# Side-chain replacements in a nanobody designed against a Bacillaceae ferredoxin domain

The nanobody covered a highly charged, mostly helical surface of a (2Fe-2S) ferredoxin domain-containing protein from Bacillaceae. All structures and changes in binding described here were computed, and none was measured.

Target: MKQLNHPFTKQLFLCNGKSCSRNGAEDVTKAIRDEIRQVNAEHDIHTTKTLCNGKCQEGPIVIVYPEGIWYGGMTEEGGRKLIERIIGKTEQ

Starting nanobody: QVQLVESGGGLVQPGGSLRLSCAASGSVSNIDTMGWYRQAPGEQRESVASMSSDGKTRYADSVKGRFTISRDNAKNTVALQMNSLKPEDTAVYYCHAILELGRGLYDYWGQGTQVTVSS

The patch ran from the target's loop residue T75 along a helix bearing E77, R80, K81 and R85, with E35 on another helix. Numbering is sequential along each chain, not by antibody convention. Every replacement was made in the nanobody, and each mutant was compared with the running best.

## G102->Q

G102 in CDR3 hydrogen-bonded through its backbone to target R85. The replacement was predicted to boost binding and was kept. Q102 retained the bond, while a backbone bond from nanobody L101 to R85 replaced that from R103, suggesting a favorable adjustment of the loop.

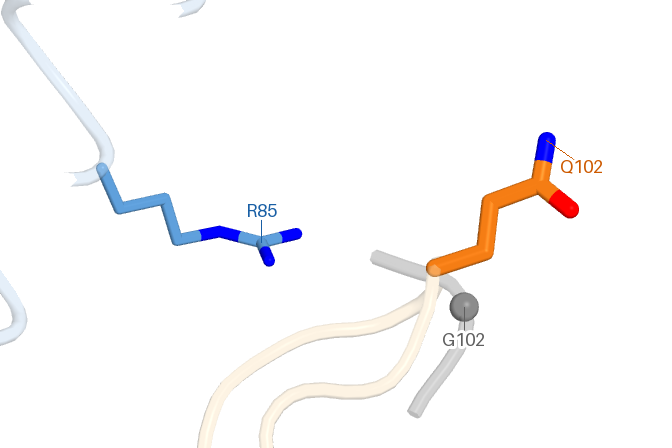
G102->Q near target R85, with the old side chain gray, the new one orange and target residues blue. Each close-up shows one of several predicted models, with close polar atoms joined by dashes; a bond that most other predictions lack is treated as absent in the text.

## S50->G

S50 in CDR2 lay against target E77. This mutant ranked far lower. Glycine made no lasting contact, so the serine side chain probably helped to seat the glutamate.

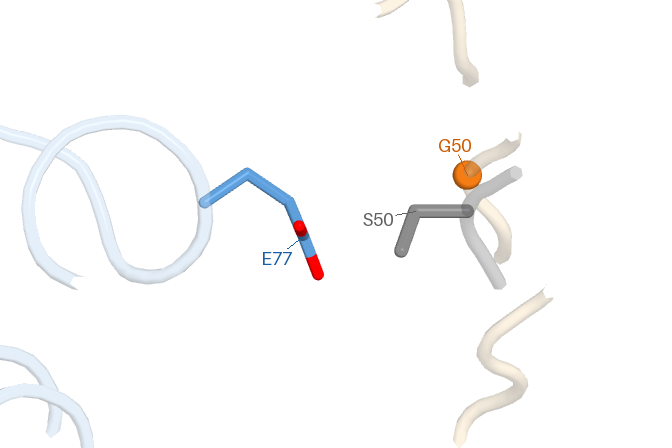
S50->G beside target E77.

## T33->Y, S53->I, D54->V and T57->I

T33 in CDR1 only grazed target E77, and the three CDR2 residues had no persistent contacts. The set was expected to enhance affinity and was carried forward. Y33 lay against target E77, K81 and E84 and hydrogen-bonded to E84, while nanobody K56 gained a salt bridge to target E35. The new CDR2 side chains stayed off the target, making tyrosine the likeliest contributor, although this mutant did not isolate it.

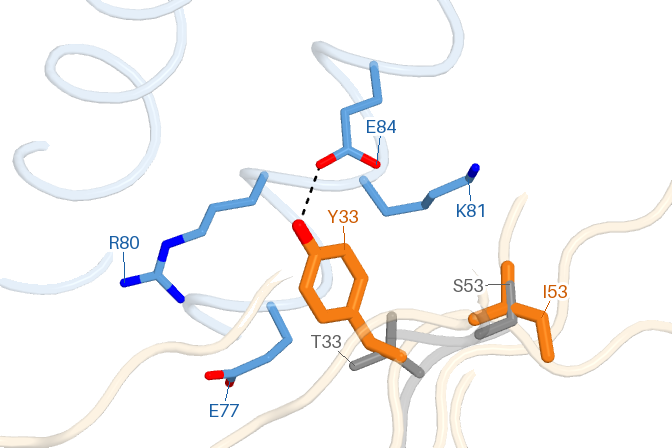
T33->Y and S53->I with target E77, R80, K81 and E84.

## Y33->D and K56->R

Y33 spanned target E77, K81 and E84, and K56 in CDR2 formed salt bridges with E35 and E84. A large predicted loss followed. D33 paired with K81 but brought negative charge near E77, which lost its contacts with nanobody Y37, and R56 kept only the E84 bridge. Charge repulsion and the missing ring may both have contributed.

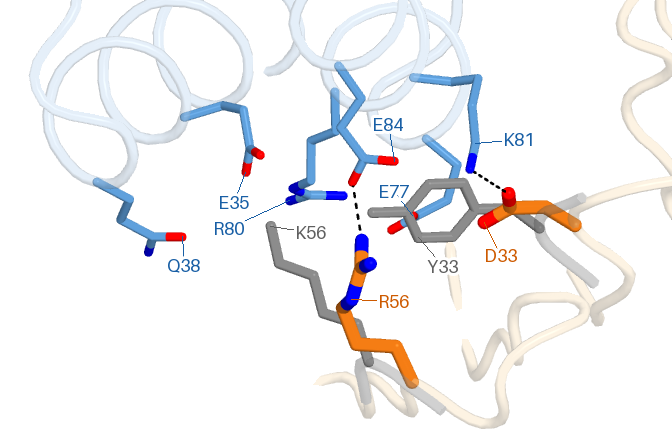
Y33->D and K56->R with target E35, E77, K81 and E84.

## Y33->M and S50->R

Both original residues touched target E77, with S50 by now also hydrogen-bonded to it. The mutant ranked far lower and could not be placed reliably on the target. Arginine complements glutamate in charge but may have been too bulky here, and methionine lacks the tyrosine hydroxyl.

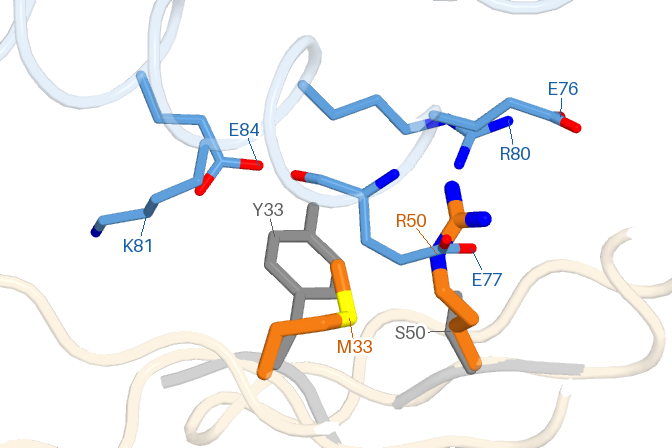
Y33->M and S50->R laid onto the earlier pose, near target E77, K81 and E84.

## S50->P

Here the serine bonded to target E77 was replaced alone. Proline was predicted to diminish binding sharply. It still touched E77, but without the hydrogen bond, and the nanobody shifted, separating its K56 from target E35 and its I98 from G78 and K81. Contact alone appeared insufficient, though proline may also have distorted the backbone.

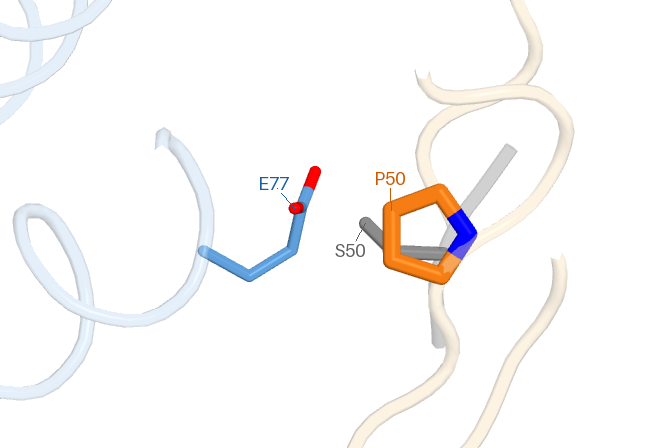
S50->P beside target E77.

## V28->T

V28 in CDR1 had no steady contact with the target. Predicted binding was essentially unchanged, and the running best stood. The similarly sized threonine also stayed clear of the interface.

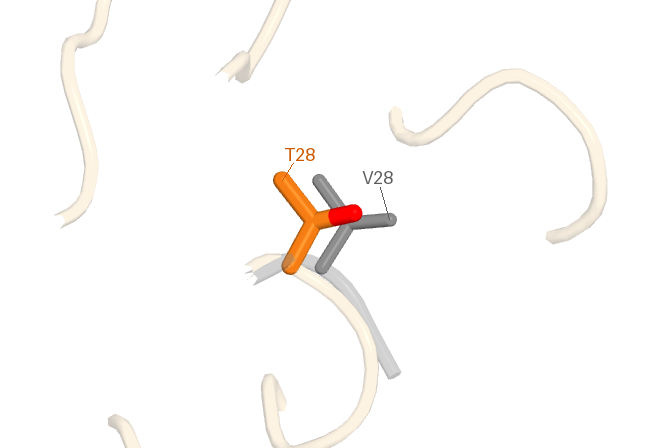
V28->T, with no target residue close enough to draw.

## R58->Q and Q102->E

R58 in CDR2 formed a salt bridge with target E76 but lay against the like-charged R80, and the Q102 backbone bonded to R85. The mutant ranked about level and was not adopted. Q58 still touched R80, and E102 kept the backbone bond. Losing an attraction and a repulsion together may have cancelled out.

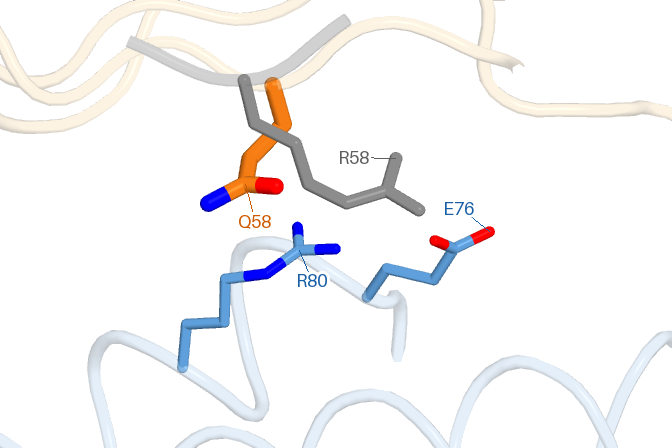
R58->Q with target E76 and R80.

## S29->F

S29 in CDR1 made no lasting target contact. Its replacement was expected to reduce affinity greatly. F29 made none either, yet the nanobody moved, and its Y33 and Y37 lost hold of target E77. The bulky ring may have disturbed CDR1, but the contacts did not reveal how.

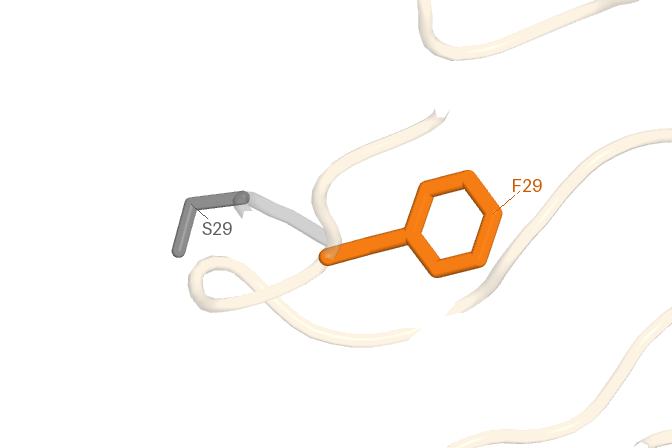
S29->F with the old nanobody laid onto the new pose and no target residue close enough to draw.

## L99->Q and D107->A

In CDR3, L99 lay off the target and D107 brushed its G73 and T75. The pair gave a predicted gain and was retained. Neither new residue engaged the target, but nanobody H96 gained a hydrogen bond to T75 and contact with E77, and E100 settled against R85. The benefit was probably indirect and could not be assigned to either replacement.

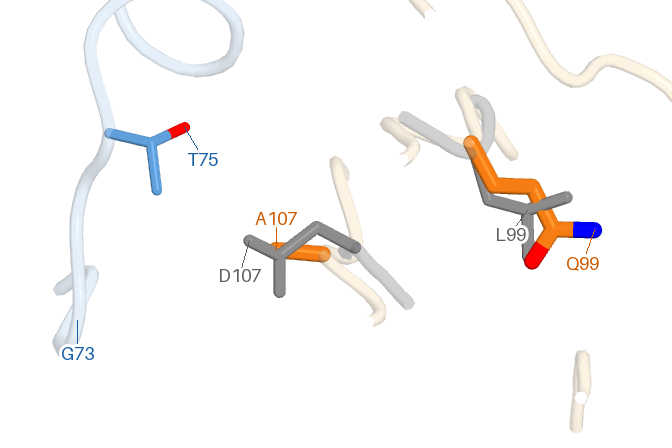
D107->A and L99->Q with target G73 and T75.

## Y33->T

Y33 now covered target E77, R80, K81 and E84, with its hydrogen bond to E84 intact. Restoring threonine ranked lower. T33 reached only E77, supporting the inference that the ring's breadth and the hydroxyl's reach both helped.

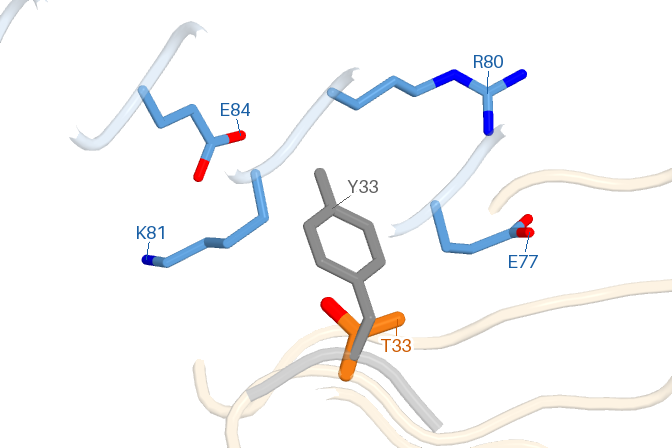
Y33->T with target E77, R80, K81 and E84.

## Y33->L, L101->A, R103->S and L105->I

Y33 lay across the target helix. In CDR3, the L101 backbone bonded to target R85, R103 skimmed that residue, and L105 nestled against Y71, K81, L82 and R85. Binding was predicted to diminish greatly, and no dependable complex emerged. Altering both Y33 and L105 may have loosened the fit, but the individual effects were unresolved.

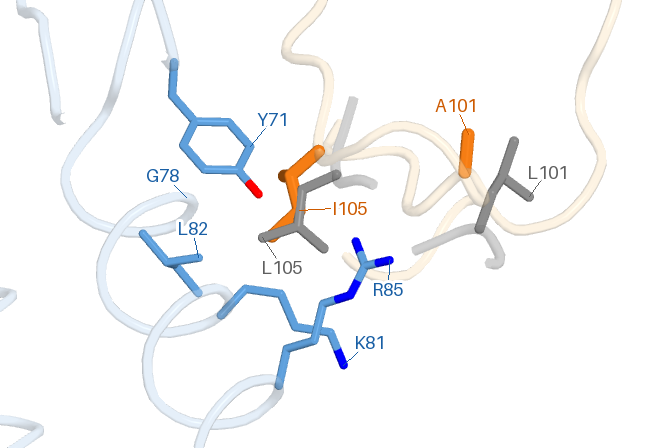
L105->I and L101->A with target Y71, K81, L82 and R85.

## Y33->R and L105->G

Y33 and L105 both flanked target K81. The result was a large predicted loss, with the binding geometry uncertain. Glycine removed a hydrophobic side chain, and arginine might have been repelled by target R80 and K81.

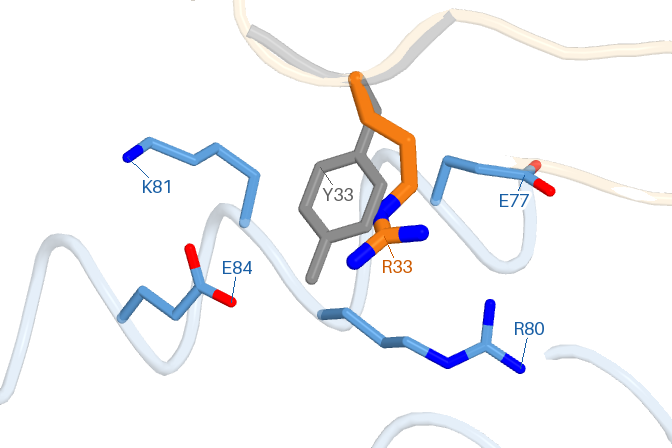
Y33->R laid onto the earlier pose, with target E77, R80, K81 and E84.

## H96->N, E100->P, L101->P and Q102->I

Within CDR3, H96 touched target T75 and E77, E100 formed salt bridges with K81 and R85, and the L101 and Q102 backbones bonded to R85. This mutant ranked far lower and had no trustworthy placement. Consecutive prolines could have reshaped the loop, besides removing the charge of E100.

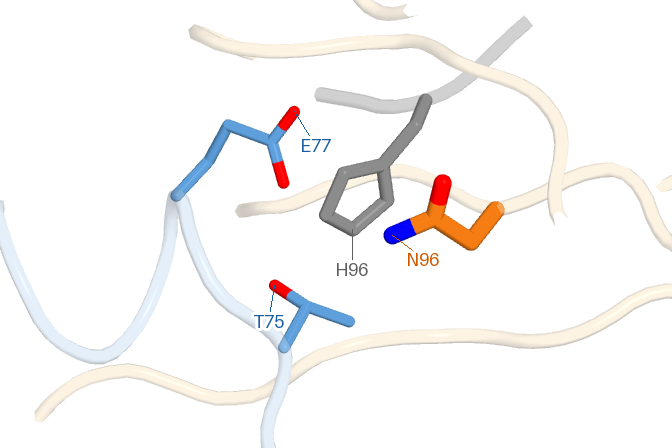
H96->N with target T75 and E77.

## Y33->W and I98->L

Y33 hydrogen-bonded to target E84, and I98 in CDR3 rested on E77, G78 and K81. Although chemically conservative, the pair was expected to reduce affinity sharply. The complex could not be modelled with confidence. A larger ring or a differently branched side chain may have fitted poorly against the helix.

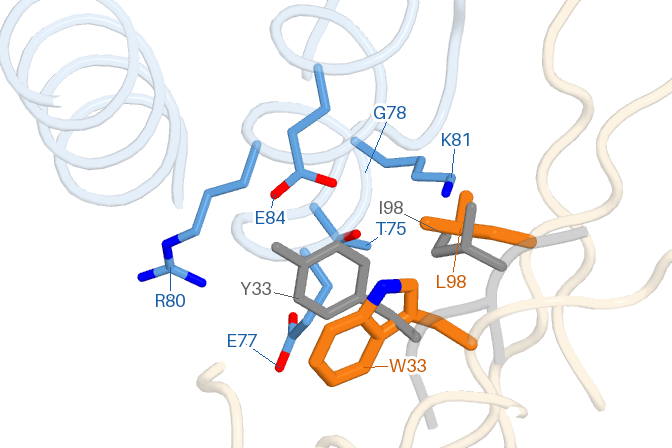
I98->L and Y33->W with target E77, G78, K81 and E84.

## D32->N and I98->L

D32 in CDR1 formed a salt bridge with target K81 while lying near E84, and I98 also touched K81. Again the predicted loss was large and the orientation unresolved. The recurrence cast suspicion on leucine at 98, but it was never tested alone, and neutralizing D32 could also have mattered.

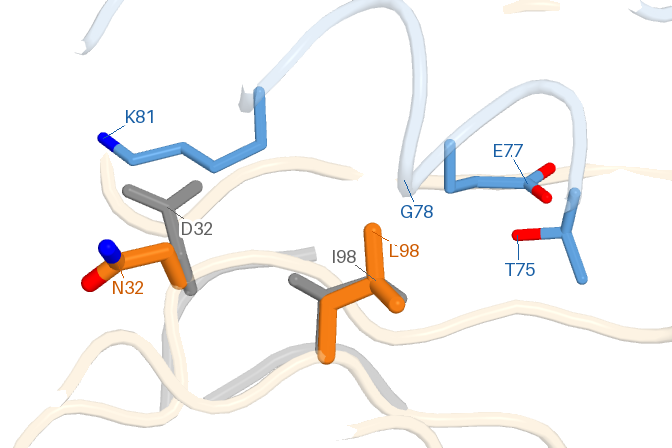
I98->L and D32->N laid onto the earlier pose, with target E77, G78 and K81.

## S50->N, K56->H, E100->D and L105->I

S50 bonded to target E77, K56 paired with E35 and E84, E100 paired with K81 and R85, and L105 touched Y71 and the helix. The mutant ranked lower. N50 preserved the hydrogen bond and D100 the salt bridges, but H56 left the target, I105 no longer reached Y71, and nanobody R58 lost its bridge to E76. These losses plausibly outweighed new bonds from R58 to target Q38 and from the G104 backbone to R85.

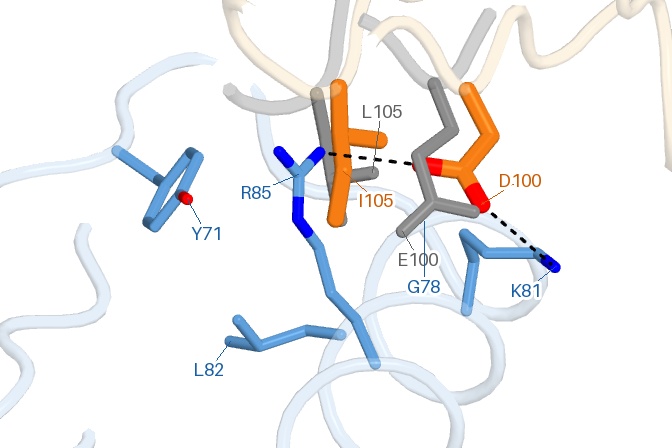
L105->I and E100->D with target Y71, K81, L82 and R85.

## The final design and the target's preferences

The best design carried T33->Y, S53->I, D54->V, T57->I, L99->Q, G102->Q and D107->A. It ranked far higher than the starting nanobody, with a confidently predicted interface.

Final nanobody: QVQLVESGGGLVQPGGSLRLSCAASGSVSNIDYMGWYRQAPGEQRESVASMSIVGKIRYADSVKGRFTISRDNAKNTVALQMNSLKPEDTAVYYCHAIQELQRGLYAYWGQGTQVTVSS

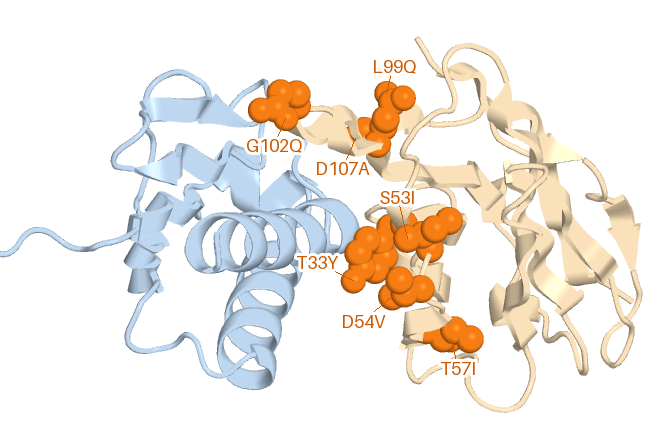
The final complex, with the target pale blue, the nanobody pale orange and side chains that differ from the start as orange spheres.

The predictions favored surrounding target E77 with hydrogen-bonding side chains, supplied by nanobody Y37, S47 and especially the small S50, with H96 bonding to the neighboring T75. They favored tyrosine at 33, spanning the helix and reaching target E84.

Other preferences were less certain because they rested on combined replacements. These were branched hydrophobic side chains, I98 against target G78 and L105 against Y71 and L82; acidic D32 facing K81 and E100 facing K81 and R85; and basic K56 facing E35 and E84. Target R85 also bonded to the CDR3 backbone, where glutamine was preferred to glycine at 102.

The predictions argued against glycine or proline at 50, a short side chain at 33 and phenylalanine at 29, and more tentatively against leucine at 98 and prolines within CDR3.